Interviewer: How does a small helical protein grip a surface where greasy side chains lie among charged ones, covering the former without stranding the latter away from water? That is the problem posed by RNA polymerase subunit sigma-70 from Micrococcaceae.

The target sequence is: MDRTHTPGGTVLQRYDDVFAALHREHRDRVFSFIHRRVSSREAAEELTNDVFRIAWQRNPQASDVTPAWLLTVARNVIGNEYRRRERAEHLMQRVRDSVVLAARAGNGAGQQAVADSLLRLREKEREVLLLAYWDDLSTTEISEVLGCSPSAAKVRLHRARAAFAQMMPAALMAEEGA

The starting minibinder, of 76 residues, is: MSKKERLEAYKKFLLLVLAIYELGVNYDRGVLEKFKKEGYDGKSAKAIKKDYEKAKKKVKETKKKIKKVEEELKKV

Predicted starting complex, target first:
Amino acid sequence: MDRTHTPGGTVLQRYDDVFAALHREHRDRVFSFIHRRVSSREAAEELTNDVFRIAWQRNPQASDVTPAWLLTVARNVIGNEYRRRERAEHLMQRVRDSVVLAARAGNGAGQQAVADSLLRLREKEREVLLLAYWDDLSTTEISEVLGCSPSAAKVRLHRARAAFAQMMPAALMAEEGA
Amino acid sequence: MSKKERLEAYKKFLLLVLAIYELGVNYDRGVLEKFKKEGYDGKSAKAIKKDYEKAKKKVKETKKKIKKVEEELKKV
Repeated sequence: MDRTHTPGGTVLQRYDDVFAALHREHRDRVFSFIHRRVSSREAAEELTNDVFRIAWQRNPQASDVTPAWLLTVARNVIGNEYRRRERAEHLMQRVRDSVVLAARAGNGAGQQAVADSLLRLREKEREVLLLAYWDDLSTTEISEVLGCSPSAAKVRLHRARAAFAQMMPAALMAEEGA
Repeated sequence: MSKKERLEAYKKFLLLVLAIYELGVNYDRGVLEKFKKEGYDGKSAKAIKKDYEKAKKKVKETKKKIKKVEEELKKV
């Protein structure tokens, strides 16, 4: 009667429970972020699984797992996937494609004009607007995802909004003049 | 900057944001229509449906803010 309990099994079960909870809480947001950046649901689901596999490998206690950190991993996984495929495509082209698809799903000339205005922006300006308003990230979260300072993220977002305003047709910025 | 000028600048900001939110609603609607045509209604479709409803709520809230700013501009 030399052993009555092996504590290692309890520790491994606790880690599995923690990551199952993180997956339940964050999976949908990670999937939606990826899907807006890839062309197929099945590819987006596969890359979502990769994000959580990486999270498990790098942070098994889940102590530093935040939504912004997961989306940072997601952005890297998307970029790595395109590089592995040796395609001419890369992340910025897929952001453009999502804007084109949104315009085609829309209701006519107004939505096409908005999409056209976004597509005339520099790629980094378009990305930061989509991070802020489609992905609903704060400027702090944007800075984590882009790997820049919070002050740089604020400046990029401000400049992107100003640039977008200059591209927008005056009719859509609605001045009820006469 | 006068109060009128601040309100006009804020209204322009809200109109920009509204345009981006409305494009986002269209994107989500297009994805849901594609999933429906494919006969897919699983977990990822439910995720996009949640995004779609959230995006519509943001459009509604932004429109309310614009209306409030317009009412304040009438007082100035």

Designer: Every structure and binding effect here is computed, not measured. A script picks replacements and applies them to the best design so far, the template. I label the target's residues as such; the others are the binder's.

Interviewer: Would D51P with K58R, both in helix 2, be a gain or a loss for binding?

Designer: Neither one, by prediction. Proline gives up a hydrogen bond to target S32 and a salt bridge to target R36. However, R58 pairs with target D136 and binder D28 picks up target R36, which may compensate. The template stays.

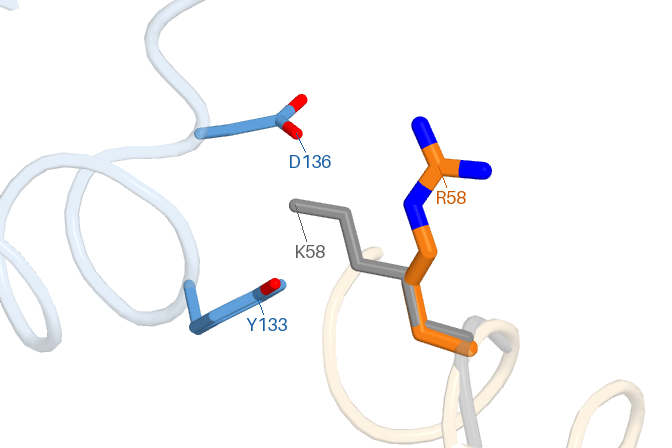
K58R is shown near target Y133 and D136, with the old side chain gray, the new one orange and target residues blue. Only one of the repeated predictions is pictured each time, with dashes for its possible hydrogen bonds; the description keeps to bonds found in a majority of the models.

Interviewer: Say whether I20L with G24D, in helix 1, hurts or helps binding.

Designer: It helps in the model, and this becomes the template. Leucine keeps target Y133 and F164 and the backbone hydrogen bond to target W134, while exchanging target L129 for L118. D24 rests against target W134, which glycine hardly reaches. Fuller coverage of this hydrophobic patch may explain the gain, though either replacement could be responsible.

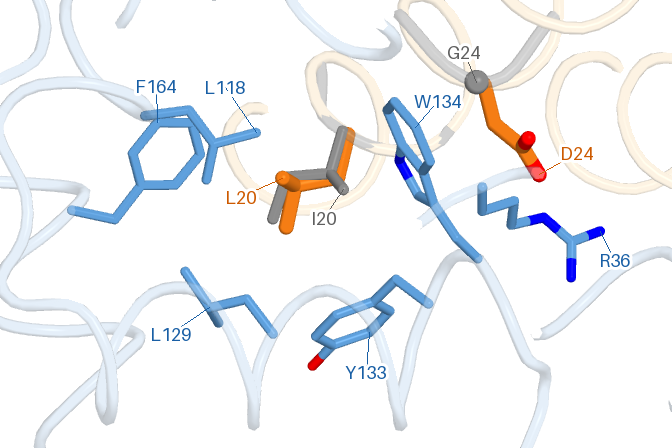
I20L and G24D are shown with target R36, L118, L129, Y133, W134 and F164.

Interviewer: Do L23G, G30N, I48K and E70Q give better affinity than the template has?

Designer: No, far poorer predicted affinity, with no reliable binding arrangement. In the template, L23 lies against target A102, A115 and W134, and I48 against target F31. Removing one greasy side chain and charging the other plausibly loosens both helices' hold.

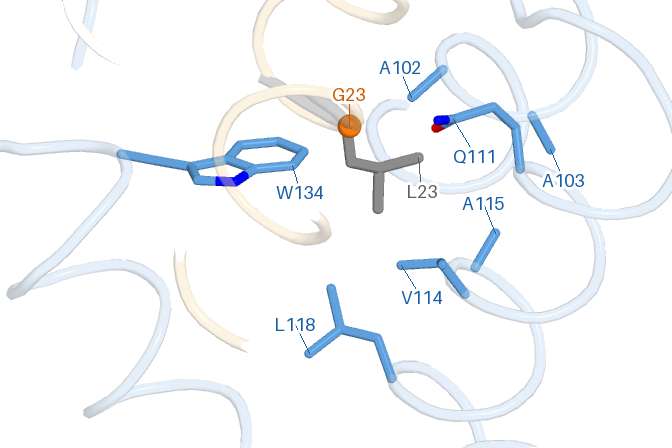
L23G, laid onto the earlier design's pose, is shown near target A102, V114, A115 and W134.

Interviewer: With L15K in helix 1 and K43Y in helix 2, would you call the binder stronger or weaker?

Designer: Much stronger, as predicted, so both are carried forward. K15 still lies along target M173 and adds a hydrogen bond to the backbone of target A174. Y43 keeps the contact with target R27 without lysine's repelling charge. Nearby, D24 gains a salt bridge to target R36. Both replacements make chemical sense, but their shares are unknown.

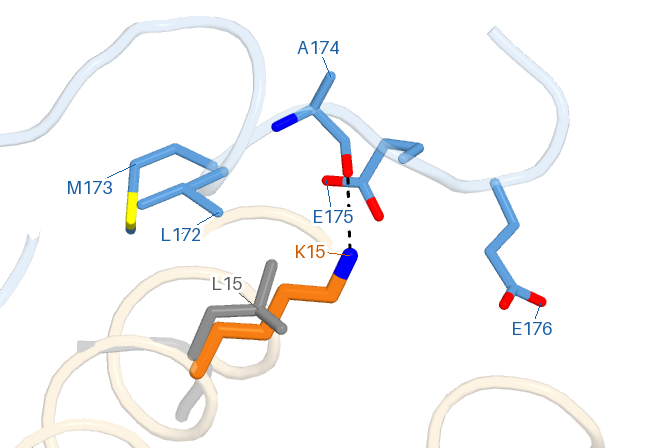
L15K is shown beside target L172 through E176.

Interviewer: Do L16I, L20V, Y40E and S44V weaken binding?

Designer: Yes, severely in the model, which finds no trustworthy placement. Both template leucines meet target F164, and side chains branched near the backbone may fit there poorly. Y40, in the loop, and S44, in helix 2, hydrogen-bond to target E45; glutamate could repel it, and valine has no hydroxyl to offer.

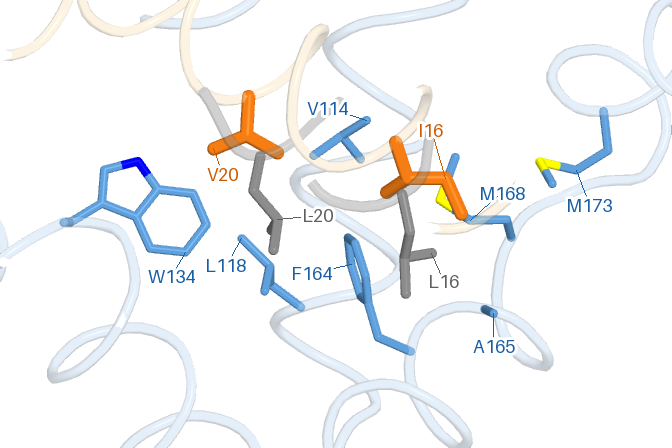
L16I and L20V are shown with target L118, W134, F164, A165 and M173.

Interviewer: Compare the design carrying S44Q and I48S with the template: which binds more tightly?

Designer: The template is predicted to. Q44 preserves the hydrogen bond to target E45, but S48 loses target F31. The binder shifts, and helix 1 exchanges contacts, with L16 leaving target M173. Extra bulk at 44 or lost hydrophobic contact at 48 could be the cause.

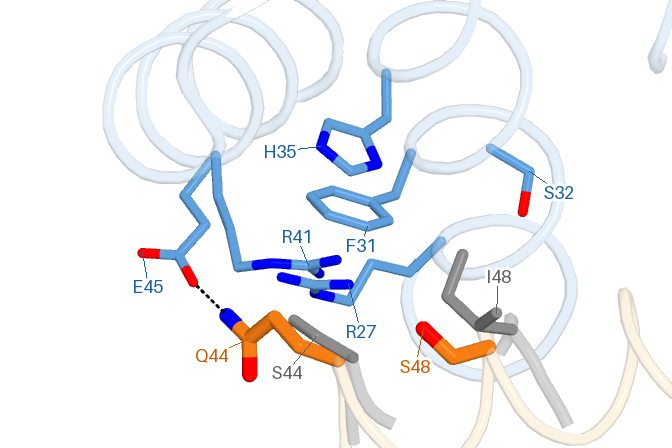
S44Q and I48S are shown near target F31, H35, R41 and E45.

Interviewer: Would D24N, D28N, F35Y and D51A be a gain or a loss?

Designer: A large computed loss. The neutral amides at 24 and 28 forfeit their salt bridges to target R36, and A51 drops the hydrogen bond to target S32. Y35 adds one to target H35, but leaving that arginine without its acidic partners probably costs more.

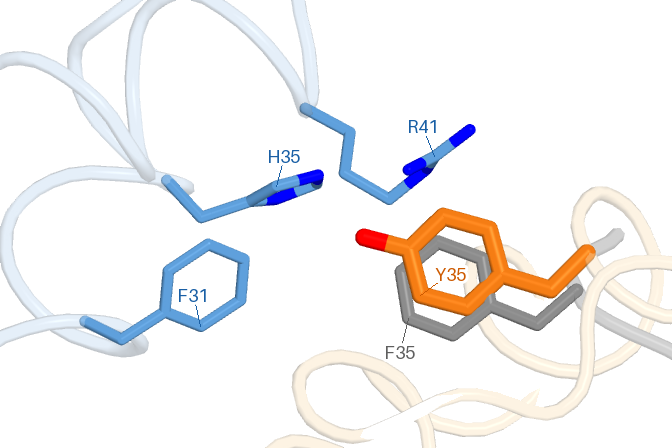
F35Y is shown with target F31, H35 and R41.

Interviewer: Does F35W with A47D hurt or help?

Designer: It hurts predicted binding. The bigger ring at 35, in helix 1, loses target R41. D47, in helix 2, touches target F31 but brings a negative charge close to target D28. Either could drive the accompanying shift in the binder's position.

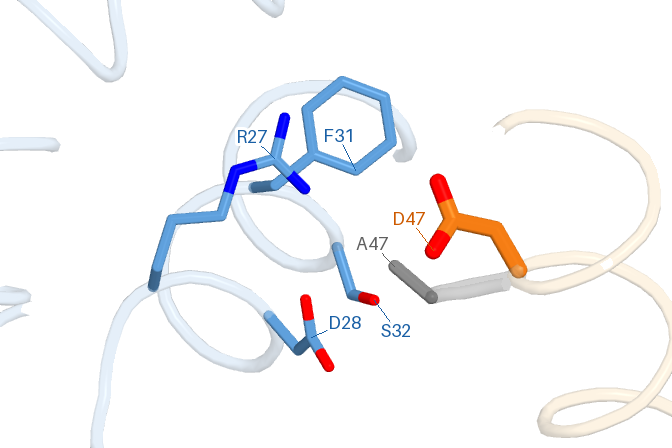
A47D is shown beside target R27, D28, F31 and S32.

Interviewer: Do K15L, L16R, L20F and S44T improve on the template's affinity?

Designer: No, expected affinity is far poorer, and no convincing complex emerges. L16 normally nestles among target R161, F164, A165 and M173, where arginine would probably bury a charge near a like one. Phenylalanine may also crowd the site at 20, but the effects cannot be separated.

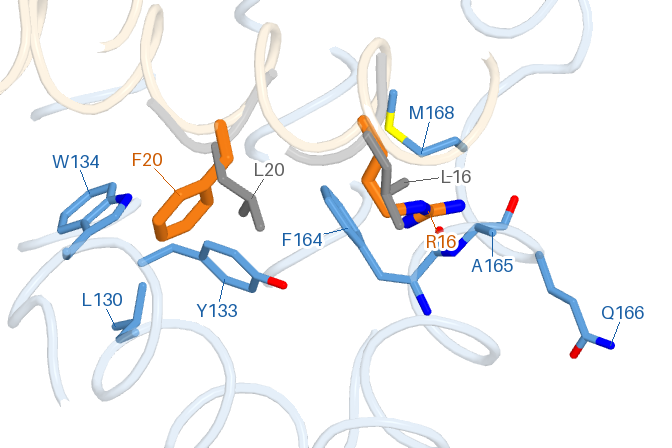
L20F and L16R, laid onto the earlier design's pose, are shown with target Y133, W134, F164 and A165.

Interviewer: Would K15L with E38D make a stronger or weaker binder?

Designer: Weaker, by prediction. Leucine retains target M173, but its side chain cannot hydrogen-bond to the backbone of target A174. E38, late in helix 1, only grazes target R41, and D38 has no lasting contact, so I suspect the loss of lysine matters more.

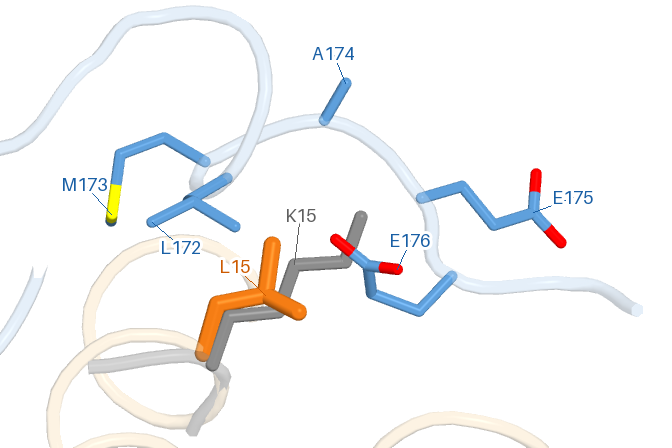
K15L is shown beside target L172 through E176.

Interviewer: Does D24A with S44D weaken binding?

Designer: Yes, the modelled drop is large. A24 keeps target W134 but loses the salt bridge to target R36. D44 gains bridges to target R27 and R41, yet turns a hydrogen bond with target E45 into a meeting of like charges. New salt bridges seemingly cannot cover these costs.

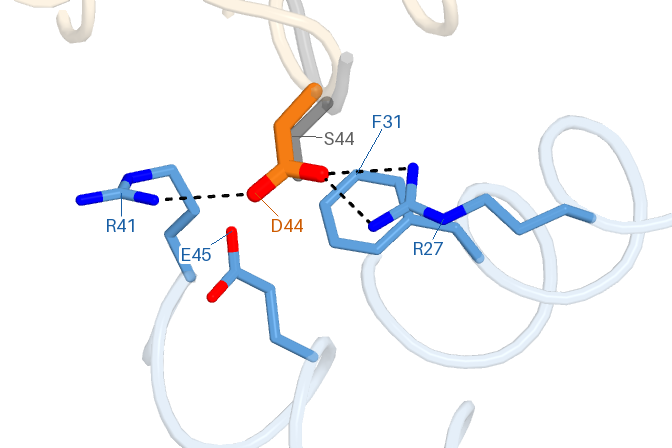
S44D is shown among target R27, F31, R41 and E45.

Interviewer: Which binds more tightly, the design with K15L and Y43P or the template?

Designer: The template, in the prediction. The bond to target A174 disappears again, and proline scarcely reaches target R27, against which tyrosine rests. Both losses may contribute.

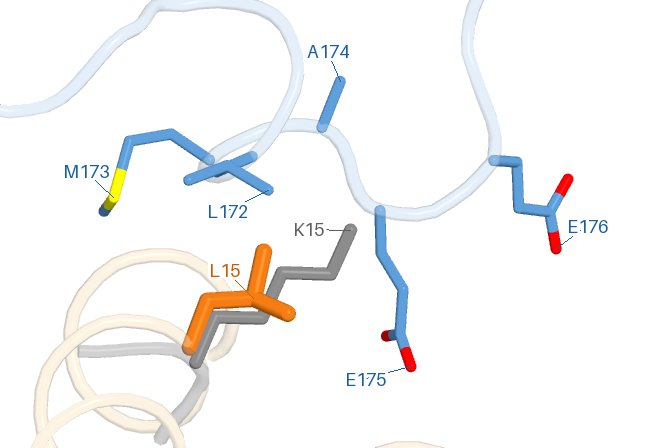
K15L is shown near target M173, A174 and E175.

Interviewer: Are E8K, K11H, V31Q and A47K together a gain or a loss?

Designer: A predicted loss. Position 8 stays clear of the target, but further along helix 1, H11 loses a salt bridge to target E175 and Q31 loses target H35. K47 reaches target F31 and S32, while the binder shifts and V17 leaves target Y133. The new contacts apparently fall short of the old.

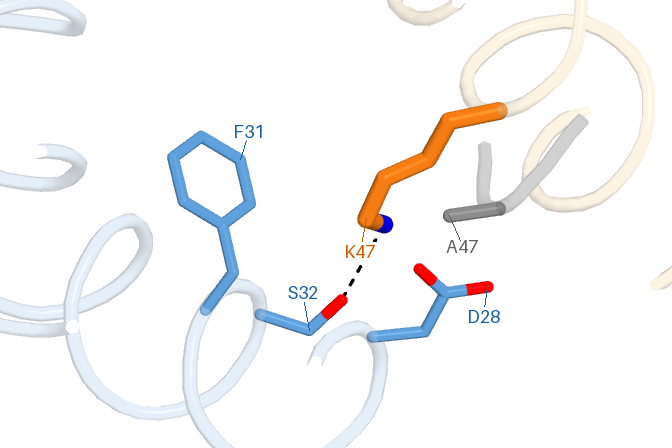
A47K is shown with target D28, F31 and S32.

Interviewer: Say whether K15Y with E38Q hurts or helps.

Designer: It hurts, according to the model. Tyrosine settles against target E176, abandoning target M173 and A174, and Q38 makes no stable contact. Like leucine, the ring seems unable to match lysine's pairing of a flexible hydrocarbon stem with a hydrogen-bonding tip.

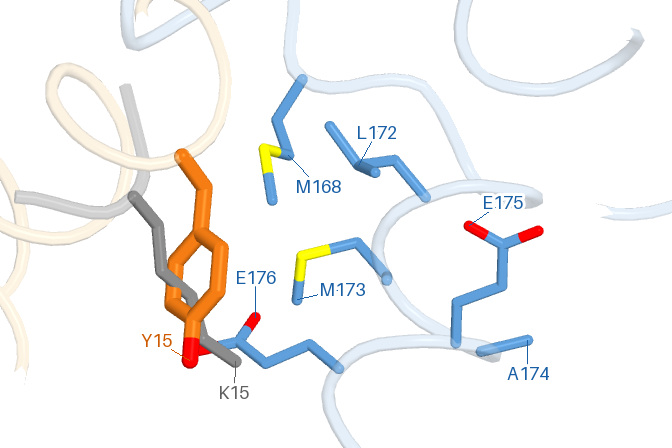
K15Y is shown near target M168 and L172 through E176.

Interviewer: Do V17K, D28L, D51S and K54I give better affinity than the template has?

Designer: No, poorer computed affinity. K17 still meets target Y133, and S51 still bonds to target S32. The likelier cost lies with L28 and I54, whose uncharged side chains surrender salt bridges to target R36 and D136, respectively.

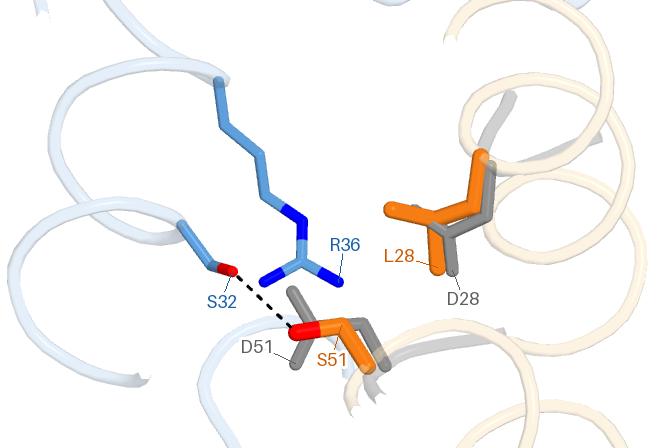
D51S and D28L are shown with target S32 and R36.

Interviewer: With F13K, Y27E, D51A and E70R, would you call the result stronger or weaker?

Designer: Stronger in the prediction, making this the template. In helix 2, E70 sits near the like charge of target E176, whereas R70 forms a salt bridge with target E175. That may outweigh some unpromising changes. K13 puts a positive charge by target R161, E27 keeps only target A103 from tyrosine's broad footprint, and A51 loses its bond to target S32. The backbone of A47 now bonds to that serine, and L23 gains target V114. The contacts explain this result only partly.

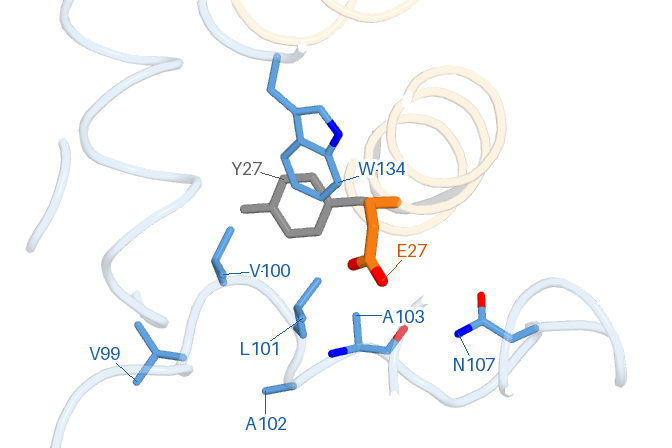
Y27E is shown near target V99 through A103, N107 and W134.

Interviewer: Does L23D with D24M weaken binding?

Designer: Yes, by a wide predicted margin. D23 finds a salt bridge with target R104 but loses target A115 and W134, placing a charge by a hydrophobic patch. M24 still touches target W134 but cannot pair with target R36. These neighbors appear to need the opposite arrangement, greasy at 23 and acidic at 24.

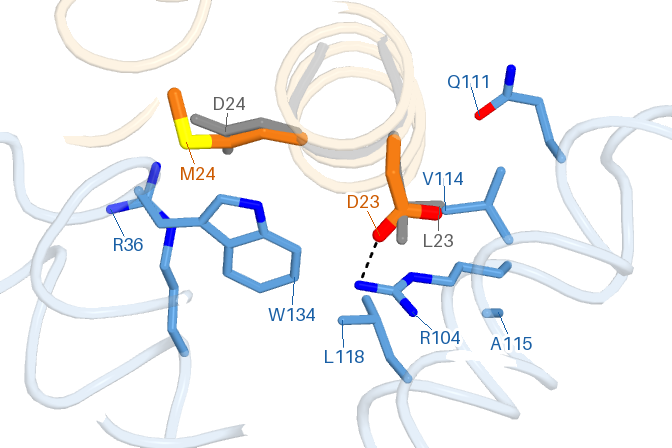
L23D and D24M are shown with target R36, R104, V114, A115 and W134.

Interviewer: Which design comes out best overall?

Designer: The one combining I20L, G24D, L15K, K43Y, F13K, Y27E, D51A and E70R. It is predicted to bind far better than the start, with a confidently modelled interface.

Its sequence is: MSKKERLEAYKKKLKLVLALYELDVNEDRGVLEKFKKEGYDGYSAKAIKKAYEKAKKKVKETKKKIKKVREELKKV

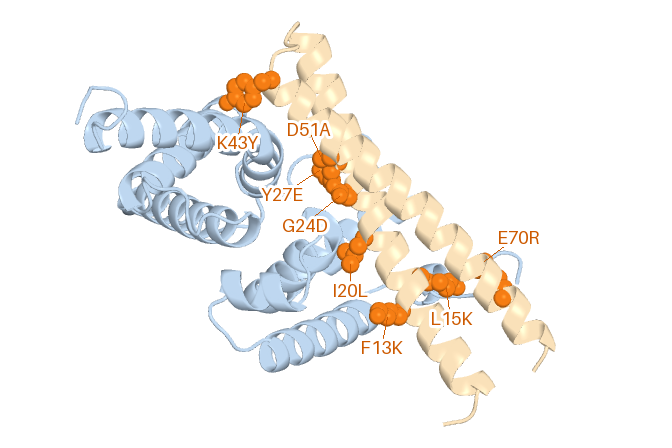
The whole final complex is shown with the target pale blue, the binder pale orange and side chains that differ from the start as orange spheres.

Interviewer: So what does this target want from a binder?

Designer: The predictions favor a hydrophobic center on helix 1, with leucines at 16, 20 and 23 covering the patch around target V114, L118, Y133, W134 and F164. Beside it they favor acids at 24 and 28 for target R36, and lysine at 15 for target M173 and the backbone of target A174.

In the loop and helix 2, they favor hydroxyls at 40 and 44 for target E45, tyrosine at 43 against target R27, a small residue at 47 and a hydrophobic one at 48 for target F31. Positive side chains at 11, 50, 54, 58 and 70 complement target D28, D136 and E175.

They disfavor charging the central leucine positions, neutralizing the partners of target R36, and putting acids at 44 or 47, close to the target's own. Because the replacements come in groups, each of these preferences remains an inference.